The target is a bacterial TerB family tellurite resistance protein.

Target sequence: MFLNKLSNNEKNAFLELAHYIARSDNDFSDKQKAIIQTYCLEMQINNIDFNQSSFEIKSVLENFKTENSQKIILLELMALVYSDNILHDKERDVLNQIIEIFNFNPALLNVYSEWTKSILAITAQGQALLEL

Starting nanobody, numbered sequentially along the chain: QVQLVESGGGLVQAGGSLRLSCGASGTISEIPRLGWYRQASGKQRELVASIFADDTLDYADSVKGRFTISRDNAKNTVYLQMNSLKPEDTAVYYCKATTFPFYVEFNYWGQGTQVTVSS

Structure prediction before any mutation:
Amino acid sequence: MFLNKLSNNEKNAFLELAHYIARSDNDFSDKQKAIIQTYCLEMQINNIDFNQSSFEIKSVLENFKTENSQKIILLELMALVYSDNILHDKERDVLNQIIEIFNFNPALLNVYSEWTKSILAITAQGQALLEL
Amino acid sequence: QVQLVESGGGLVQAGGSLRLSCGASGTISEIPRLGWYRQASGKQRELVASIFADDTLDYADSVKGRFTISRDNAKNTVYLQMNSLKPEDTAVYYCKATTFPFYVEFNYWGQGTQVTVSS
Repeated sequence: MFLNKLSNNEKNAFLELAHYIARSDNDFSDKQKAIIQTYCLEMQINNIDFNQSSFEIKSVLENFKTENSQKIILLELMALVYSDNILHDKERDVLNQIIEIFNFNPALLNVYSEWTKSILAITAQGQALLEL
Repeated sequence: QVQLVESGGGLVQAGGSLRLSCGASGTISEIPRLGWYRQASGKQRELVASIFADDTLDYADSVKGRFTISRDNAKNTVYLQMNSLKPEDTAVYYCKATTFPFYVEFNYWGQGTQVTVSS
């Protein structure tokens, strides 16, 4: 949705972060793989072979220099983690870690979570109306 | 909205080969996941093969080594090359496109093409 507002360095960093969080609970689903493909299409970058052993979250997050970019990536990750309408514990832990590193109010997670659930519900309803 | 039209189905003897084509109305290079499914009479529709936008491939165990999914972005077409066909491969074959507008899964299906493998 908002990924085209990121710089090229931020787009590459976001893609690494998305792979990291999707793999955090060992349930990297086909739906999450397809959402990551959707991110790549929006950002107009190639997908990557993610190397978990070289990933360091604080280093990756340093690429997001503005509050606007930090909020964009947090909001966009919500779609990935809510792909099955359930926020798993390990994914929640990663999101809380990101909020702590960016020094955001912890309540922001709930606000973005509710916004994401609403968009998913309205979009699914809209598709159902077109198919009826 | 993506419209899909399958072609290339027909009758073939066991051991034979067949190539299915799926023409799309949208730009297939912009579709996160494309795939082939099949439905035998009296059975549920099952995945045969899928291809992601980055060319990652997935195959059902029953077709590995015999079937190959591919795409041609310039022709806006997805293919299924079916080799060493068996009577058990007899089914209606459907092309599927999966998109994620606002990250909600939208699935588009073709009308299907019949494949019949005789012994």

All structures and effects on binding described here come from computation, not from experiment.

## Step 1: F52G

F52G in CDR2 makes the nanobody far less likely to bind, by the model. F52 lies against K33, A34 and Q37 on a target helix. Glycine removes that ring and loosens the backbone, and the complex can no longer be placed reliably. The starting design remains the parent sequence.

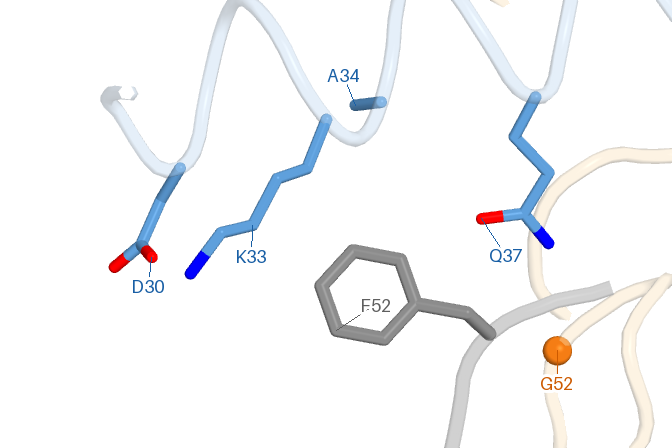
F52G near target D30, K33, A34 and Q37, with the old side chain gray, the new one orange and target residues blue. These views use one predicted model apiece and draw its polar contacts as dashes; the text counts only contacts that most of the models share.

## Step 2: Y103S

Predicted binding is essentially unchanged by Y103S in CDR3. The tyrosine contacts target M1, T38, Y39, E76 and A79, and hydrogen-bonds to E76 and the M1 backbone. Serine reaches only I35 and A79, while binder P32 picks up target Q37. The contacts do not explain why so large a loss is tolerated. The edit is not kept.

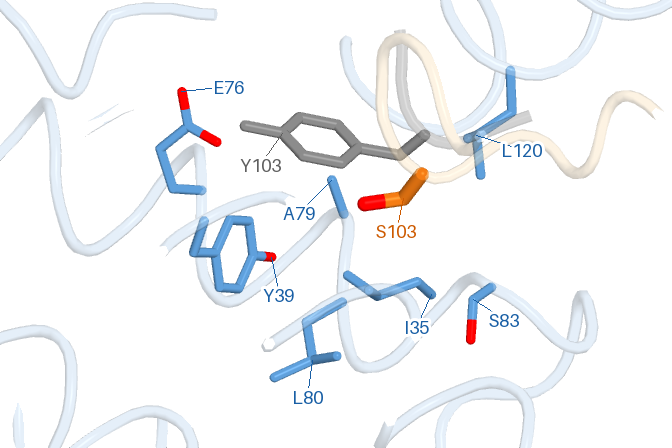
Y103S with target I35, Y39, E76, A79, L80, S83 and L120.

## Step 3: E30H

E30H in CDR1 comes out level with the parent sequence in the prediction. Both side chains only graze target L41, so losing the negative charge probably matters little at this edge of the interface. Binder Y103 also loses its packing against target E76. The parent sequence stays.

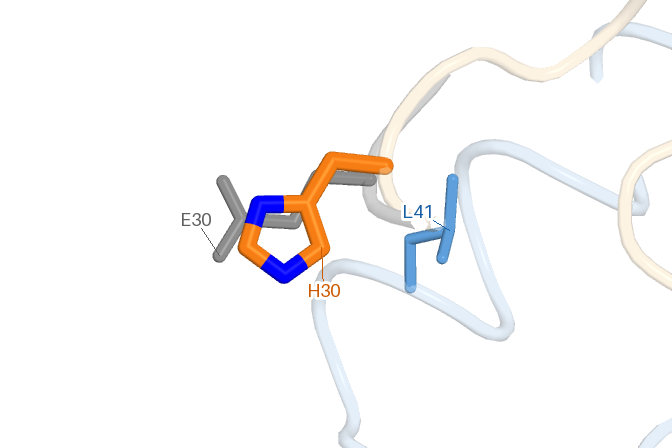
Binder edit E30H beside target L41.

## Step 4: D54N

With D54N in CDR2, predicted binding is sharply reduced. D54 nestles against target Q37 and N47, hydrogen-bonding to both through its side chain and to Q37 through its backbone. Asparagine is nearly the same size but is uncharged and swaps an acceptor oxygen for a donor group. No dependable binding position emerges, which suggests the target's amides need the carboxylate. D54 is retained.

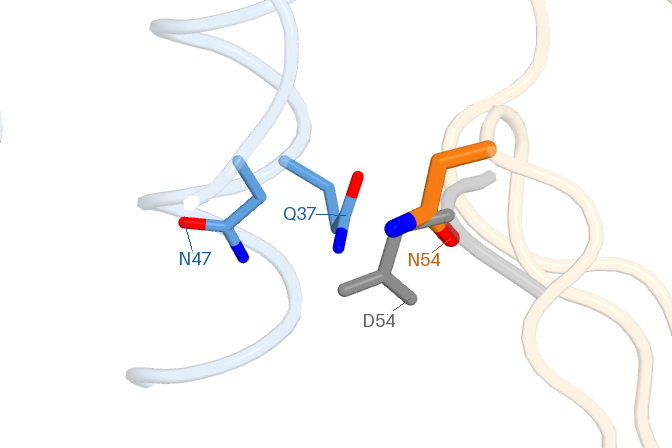
D54N with target Q37 and N47.

## Step 5: F52N

F52N falls far behind in the prediction. A small polar amide replaces the ring that covers target K33, A34 and Q37, and the model cannot settle on a complex. As with glycine, the loss of a broad nonpolar surface is a plausible cause. The edit is dropped.

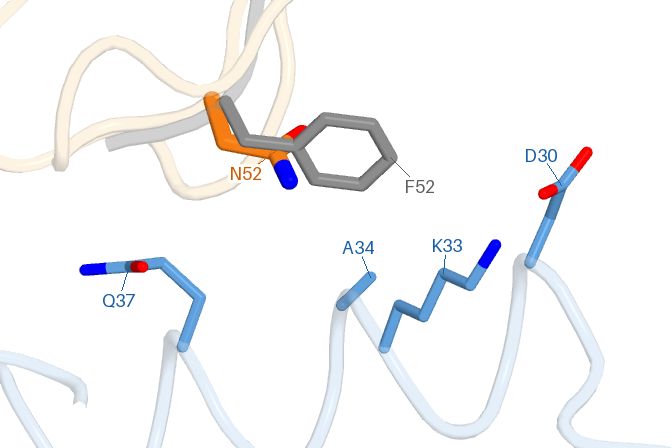
F52N with target D30, K33, A34 and Q37.

## Step 6: V104N

After V104N in CDR3, the nanobody is about as likely to bind as before, by the model. Valine rests on target L120, T123 and A124. Asparagine keeps the first two and adds a hydrogen bond to the L120 backbone, which may offset the lost nonpolar contact. The parent sequence keeps V104.

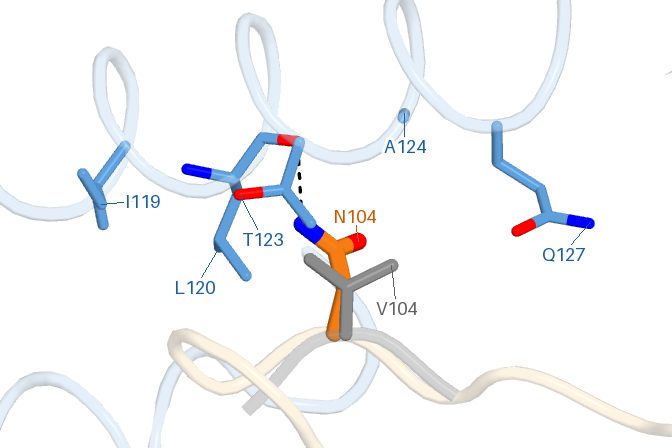
V104N with target I119, L120, T123, A124 and Q127.

## Step 7: N107V

N107V in CDR3 leaves predicted binding about where it was. Neither residue makes a lasting contact with the target, so the added hydrophobic surface apparently has nothing to engage. The edit is not carried forward.

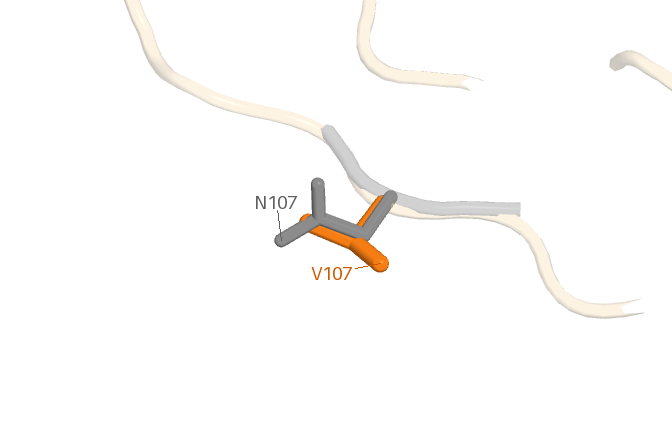
N107V, with no target residue close enough to be drawn.

## Step 8: F52Q

Predicted binding drops steeply with F52Q. Glutamine is longer than asparagine, but it is flexible and polar at the tip, and the resulting complex is again uncertain. Extra reach seems no substitute for a flat ring against target K33, A34 and Q37. F52 stays.

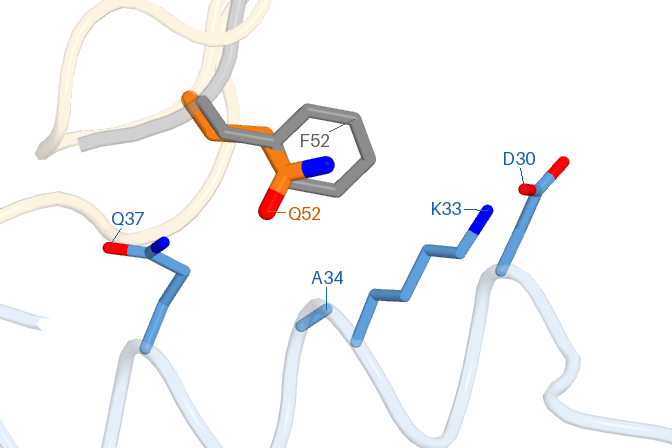
F52Q with target D30, K33, A34 and Q37.

## Step 9: V104P

The V104P variant is much less likely to bind, by the model. It has no reliable placement on the target, where valine meets L120, T123 and A124. Since asparagine is tolerated here, the likelier problem is the backbone: proline restricts its angles and removes its NH, which could distort CDR3. The edit is discarded.

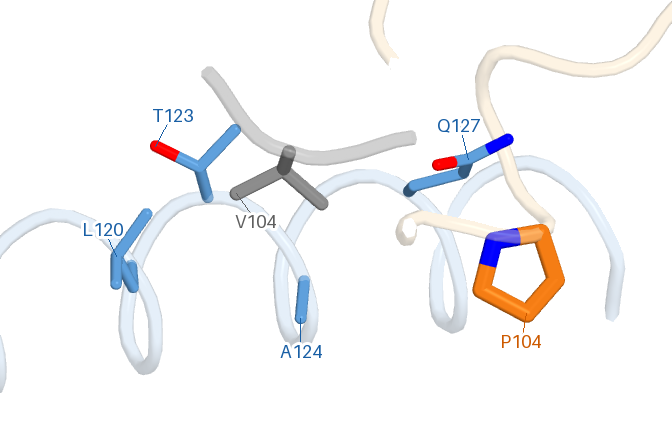
V104P laid onto the earlier design's pose, with target L120, T123, A124 and Q127.

## Step 10: Y103H

Y103H comes out behind in the prediction. Histidine keeps the hydrogen bond to target E76 and the contacts with Y39 and A79, but loses M1, T38 and the packing against E76. Lost contact alone cannot be the reason, because serine gives up more without a penalty. A polar ring may be awkward to bury here, though the contacts leave this open. Tyrosine remains.

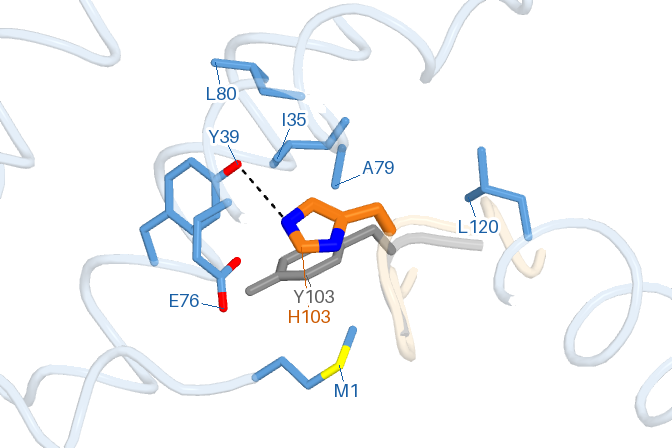
Y103H with target M1, I35, Y39, E76, A79, L80 and L120.

## Step 11: E105T

E105T in CDR3 makes no clear difference to predicted binding. The salt bridge to target K31 gives way to a hydrogen bond from the binder's backbone to target Q127. Binder Y103 gains hydrogen bonds to target Y39 and the E76 backbone, while losing its M1 bond and its packing against E76. Binder P32 adds a contact with target Q37. These exchanges seem to balance, and the parent sequence stands.

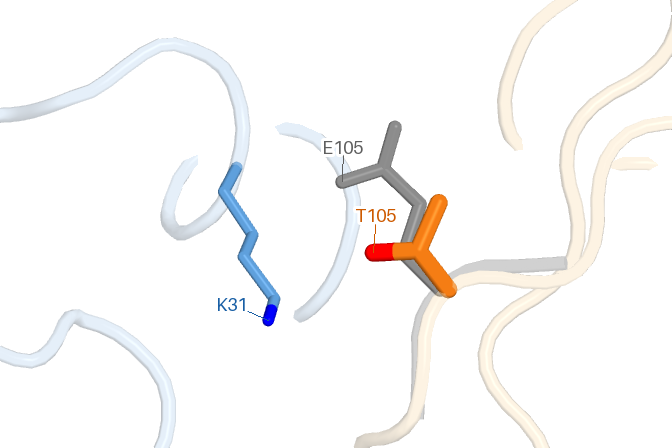
E105T with target K31.

## Step 12: D58N

The prediction puts D58N in CDR2 on a par with the parent sequence. Binder D58 sits near the like charge of target D30, and asparagine replaces that pairing with a hydrogen bond. However, binder R33 loses its salt bridge to the same D30, which may cancel the benefit. The edit is not adopted.

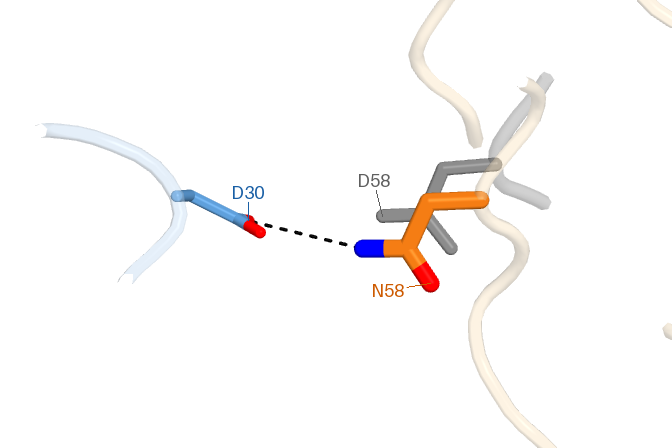
D58N with target D30.

## Step 13: D54Q

D54Q leaves the nanobody far less likely to bind, by the model. Glutamine puts a longer, neutral amide where aspartate bonds to target Q37 and N47, and no trustworthy complex results. Both amides fare badly regardless of length, which points to the carboxylate as the important feature. D54 stays.

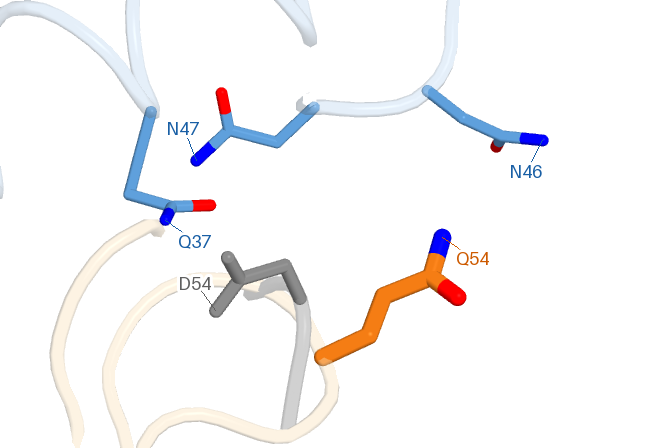
D54Q laid onto the earlier design's pose, with target Q37, N46 and N47.

## Step 14: F52H

For F52H, predicted binding is greatly reduced. Histidine offers target K33, A34 and Q37 an aromatic ring, but a smaller and more polar one, and the model finds no convincing arrangement. Together, the variants at this position suggest a need for nonpolar bulk as well as flatness. The parent sequence keeps F52.

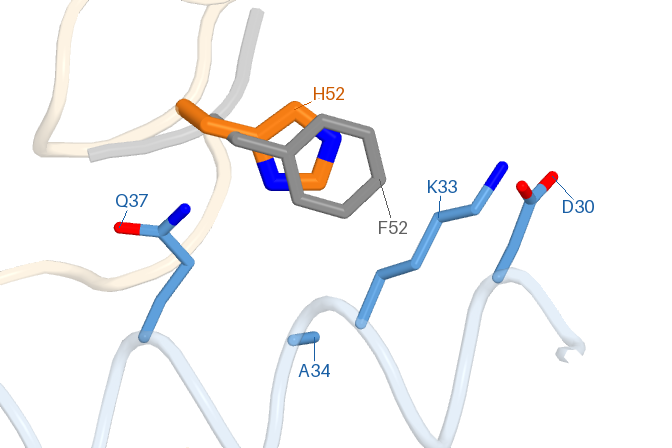
F52H with target D30, K33, A34 and Q37.

## Step 15: F102G

F102G in CDR3 finishes roughly even in the prediction. Phenylalanine leans on target M1 and T123, whereas glycine only brushes L120 and T123. Binder Y103 also loses its packing against target E76, and binder F106 its contact with target T123. The ring at 102 appears to add little overall, but the edit is not kept.

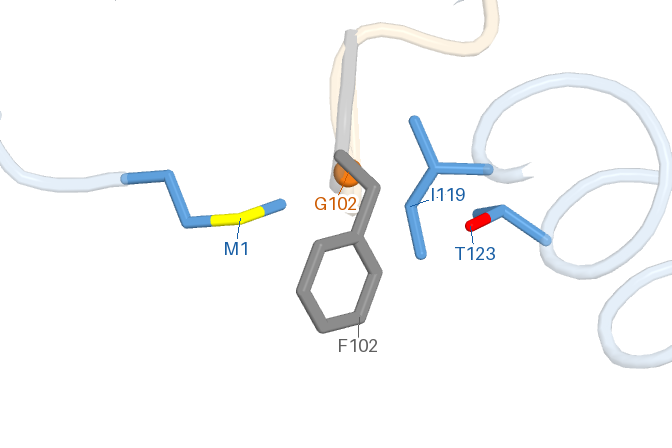
F102G with target M1, I119 and T123.

## Step 16: F102N

With F102N, predicted binding is improved. In place of the ring's contacts with target M1 and T123, asparagine fits against I119 and T123 and hydrogen-bonds to T123. Since simply removing the ring changes little, the gain probably comes from this new fit and the amide's pairing with the threonine. This variant becomes the parent sequence.

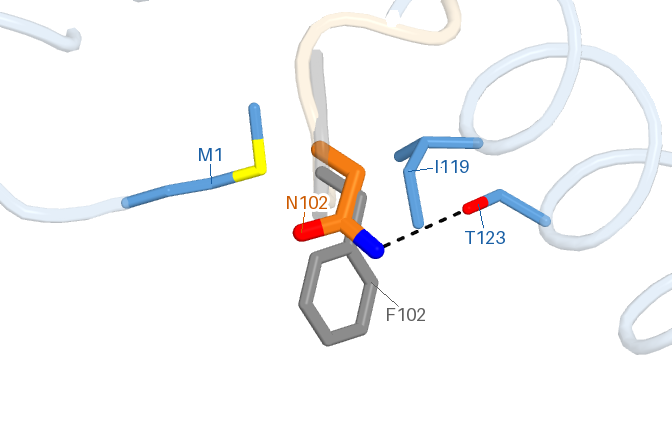
F102N with target M1, I119 and T123.

## Step 17: F100V

F100V in CDR3 comes out ahead of the new parent sequence in the prediction. F100 contacts target K31, A34 and I35, and the smaller valine keeps the two nonpolar partners. Binder Y103 gains contact with target I35 and hydrogen bonds to Y39 and, through its own backbone, to K31. Binder P32, F52 and A53 lose contacts with target L41, A34 and Q37, respectively. The smaller side chain may let CDR3 seat more closely against the helix. The edit is kept.

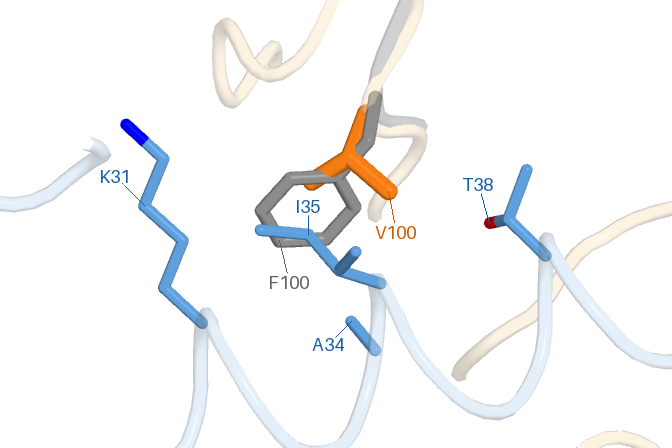
F100V with target K31, A34, I35 and T38.

## The final design

The best design carries F102N and F100V. It is far more likely to bind than the starting nanobody, by the model, and its interface is predicted with confidence.

Final sequence: QVQLVESGGGLVQAGGSLRLSCGASGTISEIPRLGWYRQASGKQRELVASIFADDTLDYADSVKGRFTISRDNAKNTVYLQMNSLKPEDTAVYYCKATTVPNYVEFNYWGQGTQVTVSS

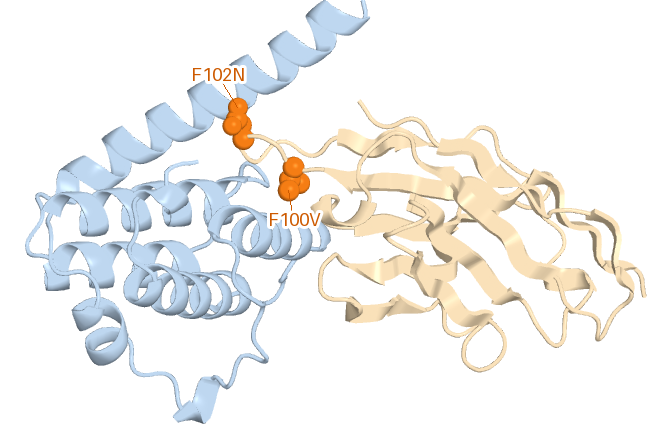
The whole final complex, with the target pale blue, the binder pale orange and the side chains that differ from the start as orange spheres.

## What this target wants from a binder

The predictions favor keeping two CDR2 anchors on this mostly helical site: a large nonpolar ring at binder position 52, against target K33 and Q37, and aspartate at 54, bonding to target Q37 and N47. Glycine, asparagine, glutamine and histidine at 52 are best avoided, as is either amide at 54.

In CDR3, they favor a compact nonpolar residue at 100, over target A34 and I35, and a small amide at 102 that can hydrogen-bond to target T123. Binder Y103 reaches among target M1, I35, Y39, E76, A79 and L80 in the final design. In the starting background, serine is tolerated there, but histidine is disfavored. Position 104, beside target L120 and T123, accepts valine or asparagine but not proline.

The edits tried at binder positions 30, 58, 105 and 107 have little predicted effect. The modelled gains come from fitting smaller side chains into CDR3 while leaving the CDR2 anchors in place.